Scientist: What surface does the binder cover on this bacterial carboxypeptidase regulatory-like domain-containing protein?

The target sequence is MSIPSATRLRPARRATRFLFAPLALALIVPGCSDDGLGDRYKVSGTVTYKDKPVSSGSIQFYPAGGGGPDQRGATGVITDGSYTLSTQGNDDGAFPGDYVVAITARKPDMGEAKANAEKIGGLYRQEDVAKAYKKASSDIPTKYESPESGGLKAKVEAKSNTIDFTLTD

The starting binder, an 86-residue minibinder, is QLSPFYLEFLNAMPQGQSADQIIARAKAKAGPDGLDVLKSFLIQQPAGKIAAKKYPEVYRRARAPDATEEELRRFAELVLEEYRKQ

Structure prediction before any mutation:
Amino acid sequence: MSIPSATRLRPARRATRFLFAPLALALIVPGCSDDGLGDRYKVSGTVTYKDKPVSSGSIQFYPAGGGGPDQRGATGVITDGSYTLSTQGNDDGAFPGDYVVAITARKPDMGEAKANAEKIGGLYRQEDVAKAYKKASSDIPTKYESPESGGLKAKVEAKSNTIDFTLTD
Amino acid sequence: QLSPFYLEFLNAMPQGQSADQIIARAKAKAGPDGLDVLKSFLIQQPAGKIAAKKYPEVYRRARAPDATEEELRRFAELVLEEYRKQ
Repeated sequence: MSIPSATRLRPARRATRFLFAPLALALIVPGCSDDGLGDRYKVSGTVTYKDKPVSSGSIQFYPAGGGGPDQRGATGVITDGSYTLSTQGNDDGAFPGDYVVAITARKPDMGEAKANAEKIGGLYRQEDVAKAYKKASSDIPTKYESPESGGLKAKVEAKSNTIDFTLTD
Repeated sequence: QLSPFYLEFLNAMPQGQSADQIIARAKAKAGPDGLDVLKSFLIQQPAGKIAAKKYPEVYRRARAPDATEEELRRFAELVLEEYRKQ
């Protein structure tokens, strides 16, 4: 009949000690509660250097402390100075906690790697890509590429987070 | 030592990233050349070899020198789908 959905869970809900079926509140939480990883929270923000947006790069959040069984880092792509984080994917954010942060902004010249790949059917060798990346100049101070040297920190709270980074020399 | 490209792609697959997301990451790393590196990475994965065997025409188009970004995206979707079946 027509009203069943509003009350339909109550009959099956009598085993409610194990049933989340009553309000299914965990299913309402934004993000990826069904993947078994627990709650992650949206993280987005900006990255600037010398008062200009970092045009492209990557950002990595490393957990600052020892964690529980699923303490994972999160990563993002910087595009036109903006980023969002993914732990499992689809911009699901990060677990709450303290993080140390690394940022990379290099634009490698793939010419040599591409020439070598063409000799073997268009298959890039990892070592050629790594070499090209190491030779590339950085758009930001290279101290930020390692969490140990950049000094960047972040705290992810159990809510939507906006976390901006202003990079300096 | 692995490049940030390979590290990011290796991490992206277990993270459930979409084909659009890994394409965006590849372009952010090295523009059009990043897409060629991404294609090469996907082809070399176990899930990529399975996808190529199952969908030989999609694979052939993605490998072509004139492959479009859409043709790469389609192959990437199939590779990620095969990976998730593990």

Colleague: It covers several strands, their neighboring loops, and a helical stretch of the target around Val129 and Tyr133. All structures and binding effects here are computed, and none is measured.

Scientist: The first step is K29L. The binder's Lys29, in helix 2, hydrogen-bonds to the target's Ser58 and packs against its Tyr133. Is binding more or less avid afterward?

Colleague: More avid, the predictions suggest, so this becomes the baseline, the design that further mutations build on. Leu29 rests against Ser58, and its backbone hydrogen-bonds to Tyr133. A compact hydrophobe may fit here more easily than a charge.

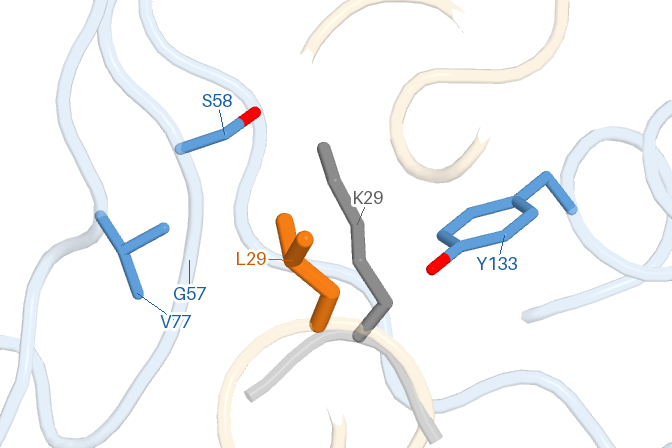
K29L near the target's Ser58 and Tyr133, with the old side chain gray, the new one orange and target residues blue. The close-ups each come from a single predicted structure, whose polar contacts are dashed; the text follows the consensus of the predictions, so the two can differ.

Scientist: Evaluate A28K. The binder's Ala28 only grazes the target's Ser56, Gly57, Val77 and Ile78. Better, worse or equivalent?

Colleague: A far worse binder, as modelled. Lys28 reaches Val77, but the binder's Leu29 loses its bond to Tyr133. There is probably little room for a long side chain.

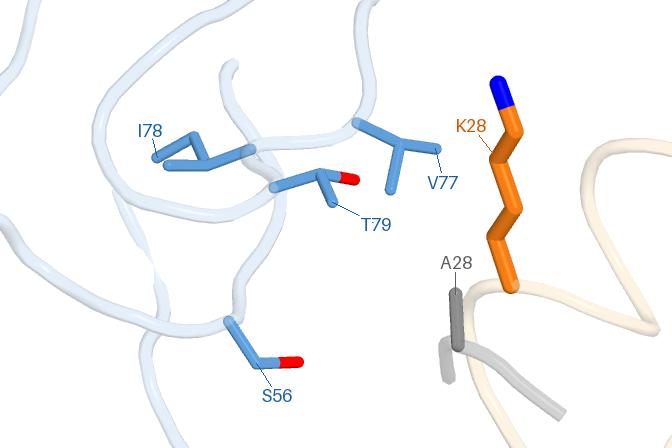
A28K beside the target's Ser56, Val77, Ile78 and Thr79.

Scientist: Explain what D36I does. Asp36, in binder helix 3, forms a salt bridge with the target's Lys114 and leans on its Tyr124.

Colleague: It is predicted to impair binding severely. No reliable pose emerges, so new contacts are unknown. Isoleucine cannot pair with lysine, which may be part of the cost.

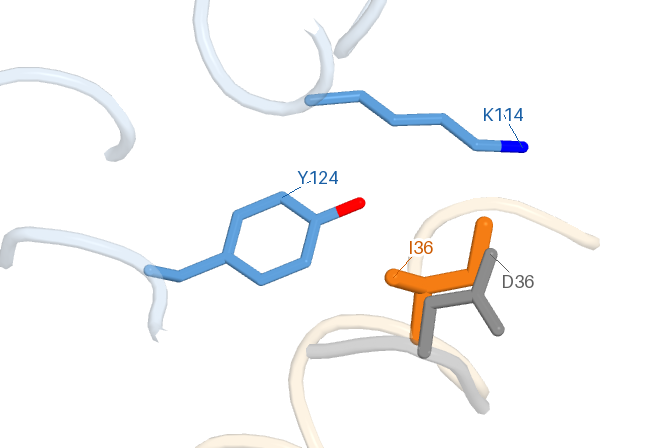
D36I laid onto the earlier pose, with the target's Lys114 and Tyr124.

Scientist: What affinity change is expected for A30E? The binder's Ala30 lightly brushes the target's Pro108, Met110 and Tyr133.

Colleague: A predicted decrease. Glu30 finds no lasting partner, the pose shifts, and the binder's Gln1 and Leu29 lose backbone hydrogen bonds. A carboxylate seems ill suited to these largely nonpolar neighbors.

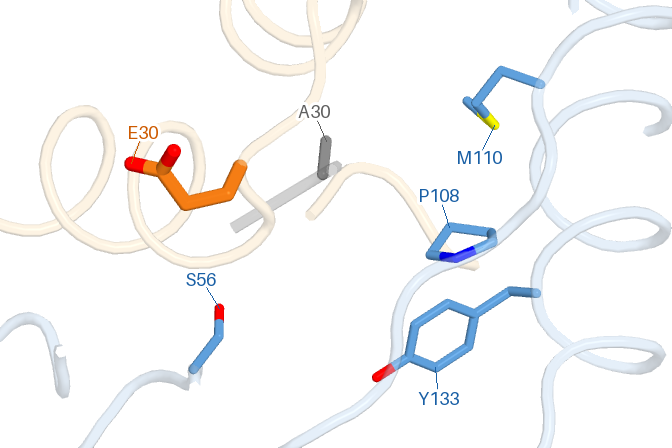
A30E near the target's Ser56, Pro108, Met110 and Tyr133.

Scientist: Now G16P with D36S. The binder's loop residue Gly16 has no regular partner, while Asp36 still meets the target's Lys114 and Tyr124. More avid or less?

Colleague: Less avid, by prediction. Pro16 meets the target's Arg72 and Ser36 keeps Tyr124, but the salt bridge goes and the pose moves. The missing charge or a stiffer loop could be responsible.

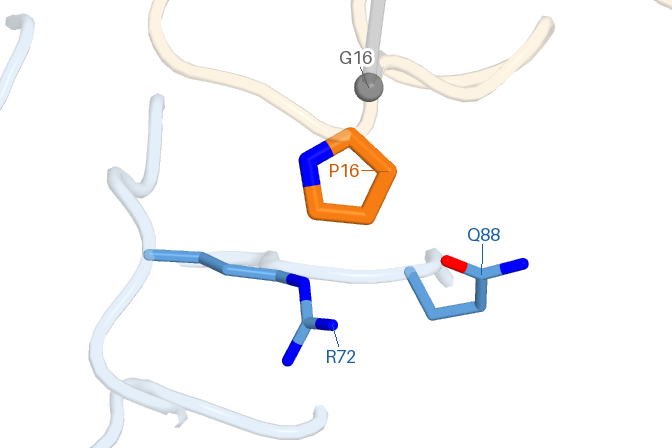
G16P with the target's Arg72 and Gln88, the old binder laid onto the new pose.

Scientist: Evaluate P14R, Q21M, R25V and E77K together. Pro14 skims the target's Gln88, Gln21 skims its Asp91, and Arg25 lies against its Val77. The binder's own Glu77 makes no sustained contact.

Colleague: A better binder in the model, and all four join the baseline. Arg14 and Lys77 hold no partner, while Met21 and Val25 lightly touch the target's Val77. Elsewhere, the binder's Phe5 gains the target's Pro108 and Val129, and its Ile43 gains Leu123, though two backbone hydrogen bonds go. Improved nonpolar packing may explain it, but no single mutation can take credit.

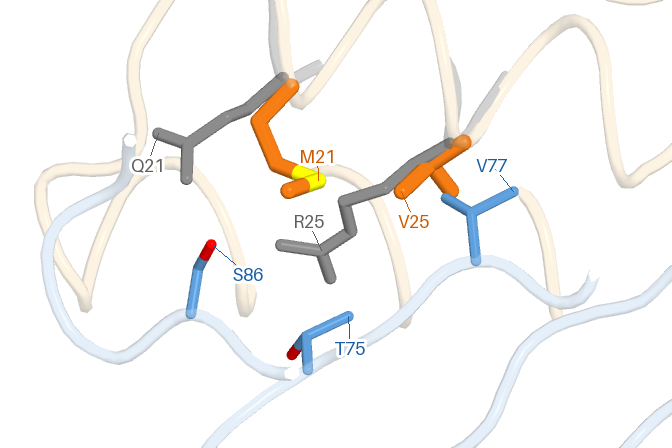
Q21M and R25V with the target's Thr75, Val77 and Ser86, the old binder laid onto the new pose.

Scientist: What does S40N do? Ser40, in binder helix 3, packs against the target's Leu123 and Tyr124 and hydrogen-bonds to the Tyr124 backbone.

Colleague: It impairs predicted binding. Asn40 keeps the packing but loses that bond, and the binder's Gln44 loses its own bond to the same backbone. Serine's short reach appears to suit the spacing.

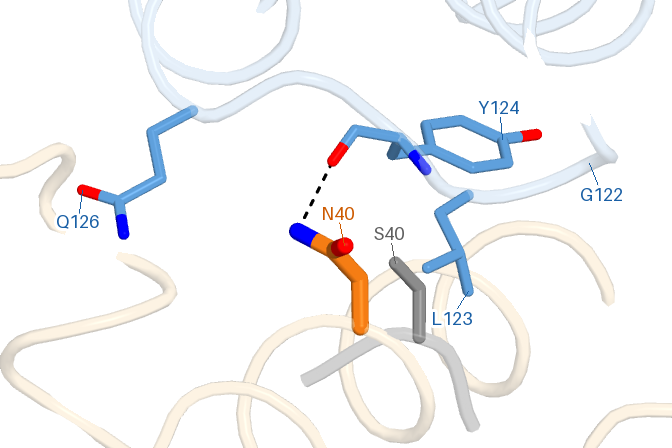
S40N beside the target's Gly122, Leu123, Tyr124 and Gln126.

Scientist: And the expected affinity change for E8M? Glu8, in binder helix 1, hydrogen-bonds to the target's Ser58 and Gln60.

Colleague: None to speak of is predicted, so Glu8 stays. Met8 packs against the target's Thr104 instead, perhaps offsetting the lost bonds.

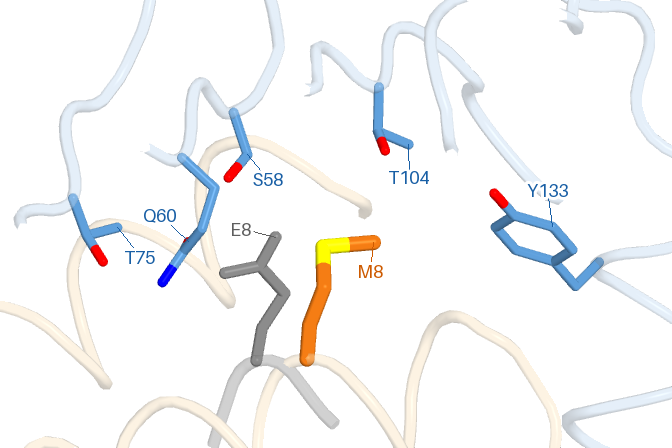
E8M among the target's Ser58, Gln60, Thr75, Thr104 and Tyr133.

Scientist: The binder's Ser3 sits against the target's Val129 and Ala130. After S3V, is binding more or less avid?

Colleague: Apparently neither; computed binding looks about the same, and the baseline stands. Val3 touches the same pair, so extra hydrophobicity seems to add little here.

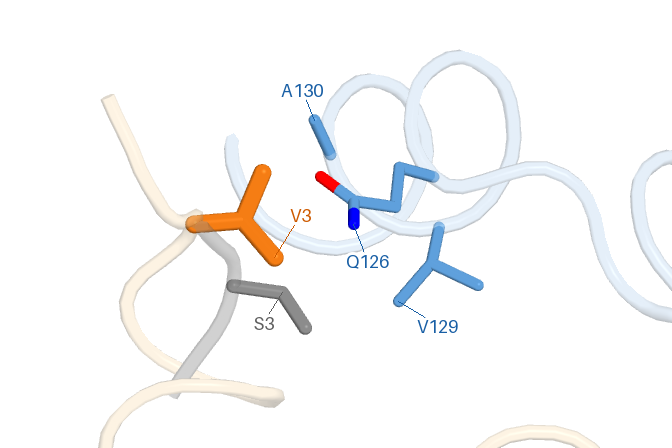
S3V next to the target's Gln126, Val129 and Ala130.

Scientist: How do you rate V37L? Val37, in binder helix 3, contacts the target's Tyr124 and Val129.

Colleague: A better binder, computationally, and it is kept. Leu37 holds both contacts and adds the target's Met110. Its extra length probably fills this hydrophobic patch more fully.

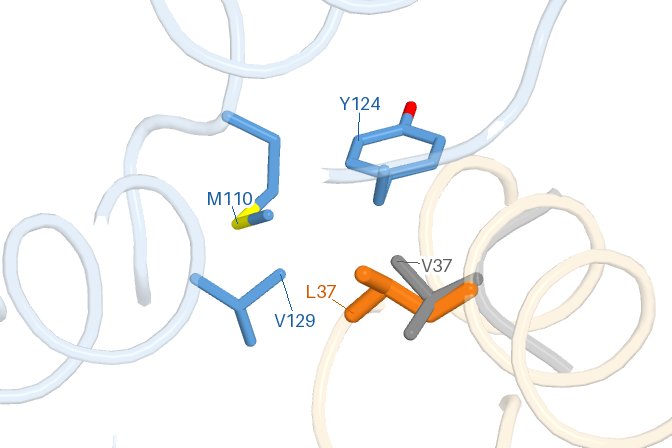
V37L against the target's Met110, Tyr124 and Val129.

Scientist: Explain the effect of F9M with A12L. Neither Phe9 nor Ala12, both in binder helix 1, consistently touches the target.

Colleague: The pair enhances modelled binding and enters the baseline. Met9 still has no partner, but Leu12 packs on the target's Thr75. The binder's Tyr6 gains a hydrogen bond to the Tyr124 backbone and its Asn11 one to Gln60, while its Phe5 sheds two contacts. The helix may sit better, though the two mutations' shares are unknown.

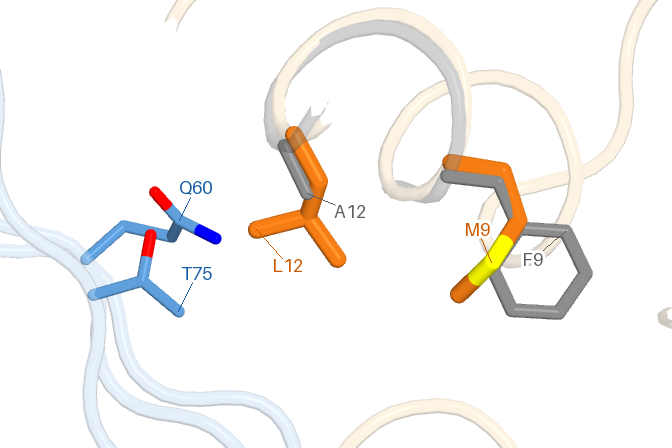
A12L and F9M, with the target's Gln60 and Thr75.

Scientist: What affinity change is expected from Y6F, A28L, D33Y and D36A? Tyr6 has that backbone bond and packs on the target's Gln126 and Val129. Ala28, Asp33 and Asp36 rest on its Gly57, Met110 and Tyr124, respectively.

Colleague: A large predicted decrease, with no trustworthy pose. Losing the Tyr6 hydroxyl, crowding position 28 and removing two acids are all possible causes.

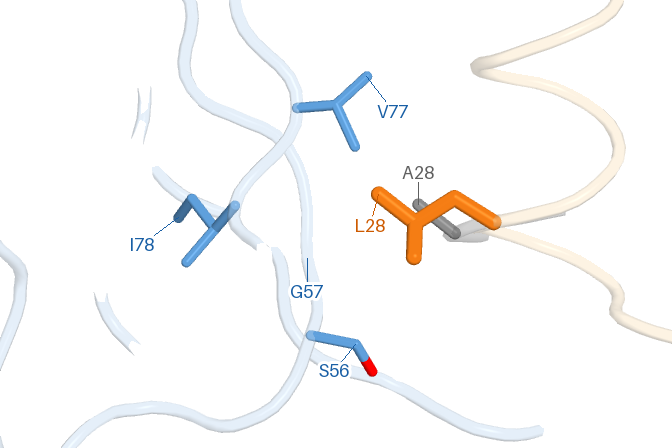
A28L beside the target's Ser56, Gly57, Val77 and Ile78.

Scientist: Take E8D, Q15E, A28W and D33Y. Glu8 bonds to the target's Ser58 and Gln60, and Gln15 to its Gln60 and Thr75, plus Arg72 through the binder's backbone. Ala28 and Asp33 are as before. More avid or less?

Colleague: Much less avid, the model indicates. Asp8 keeps only Gln60, and Glu15 only Arg72. Trp28 lies on the target's Val77 and Thr79, and Tyr33 on its Met110 and Lys114. Blame cannot be divided, but every enlargement of Ala28 so far accompanies a steep predicted loss, which suggests crowding.

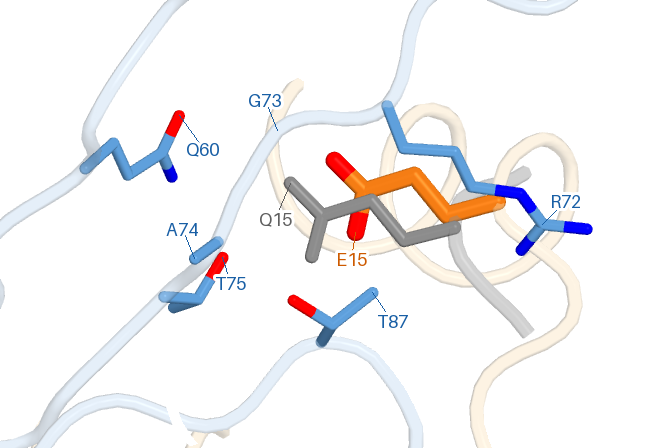
Q15E with the target's Gln60, Arg72, Gly73, Ala74, Thr75 and Thr87.

Scientist: Evaluate L12P, where the binder's Leu12 presses on the target's Thr75.

Colleague: A worse binder, by prediction. Pro12 only skims Gln60 and Thr75, and the binder's Tyr6 loses its hydrogen bond, despite some new contacts nearby. Proline likely disturbs helix 1 as well as removing packing.

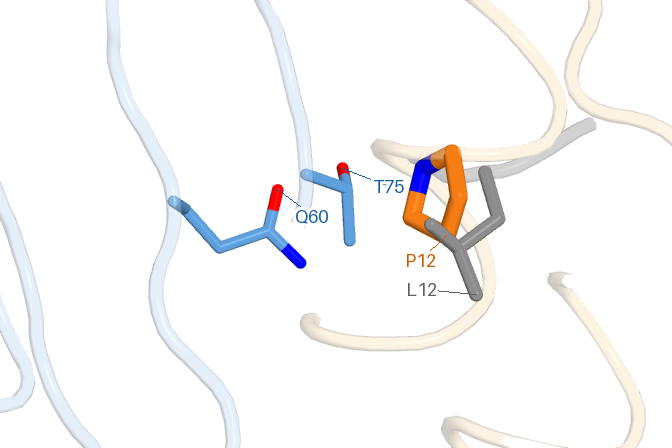
L12P near the target's Gln60 and Thr75.

Scientist: What does F5I do? The binder's Phe5 packs against the target's Tyr133.

Colleague: It weakens computed binding. Ile5 still touches Tyr133, so the contacts alone don't explain it. An aromatic ring may simply match tyrosine better.

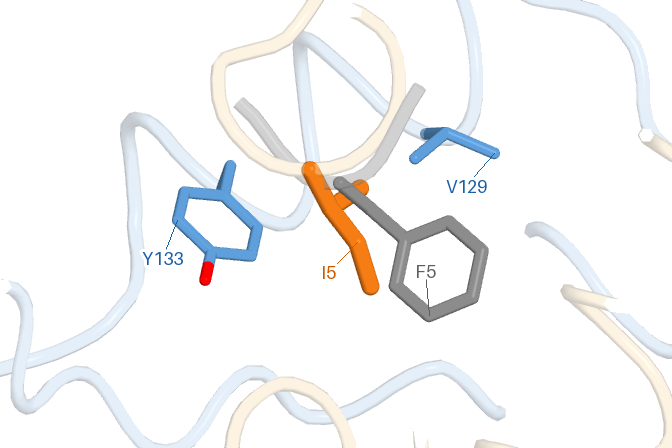
F5I beside the target's Val129 and Tyr133.

Scientist: Which design comes out best overall?

Colleague: The one carrying F9M, A12L, P14R, Q21M, R25V, K29L, V37L and E77K. It is predicted to bind far better than the start, with a confidently modelled interface.

Its sequence is QLSPFYLEMLNLMRQGQSADMIIAVAKALAGPDGLDLLKSFLIQQPAGKIAAKKYPEVYRRARAPDATEEELRRFAKLVLEEYRKQ

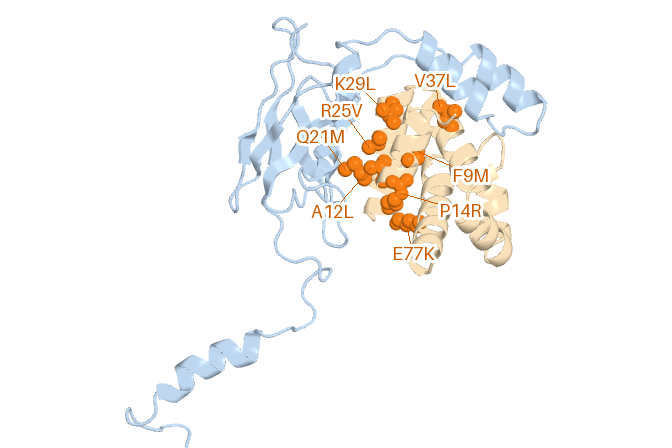
The final complex, with the target pale blue, the binder pale orange and side chains differing from the start as orange spheres.

Scientist: So what does this target want from a binder?

Colleague: The predictions favor nonpolar packing framed by hydrogen bonds. That means leucine at binder position 37 against the target's Met110, Tyr124 and Val129, leucine at 29 and probably 12, and phenylalanine at 5 against Tyr133. The binder's Tyr6, Ser40 and Gln44 bond to the target's Tyr124 backbone, with serine preferred over asparagine at 40. Its Glu8, Asn11 and Gln15 engage the target's Gln60, although position 8 tolerates methionine, as position 3 does valine. The predictions also favor keeping Asp36 and a small Ala28, and avoiding glutamate at 30 and proline at 12.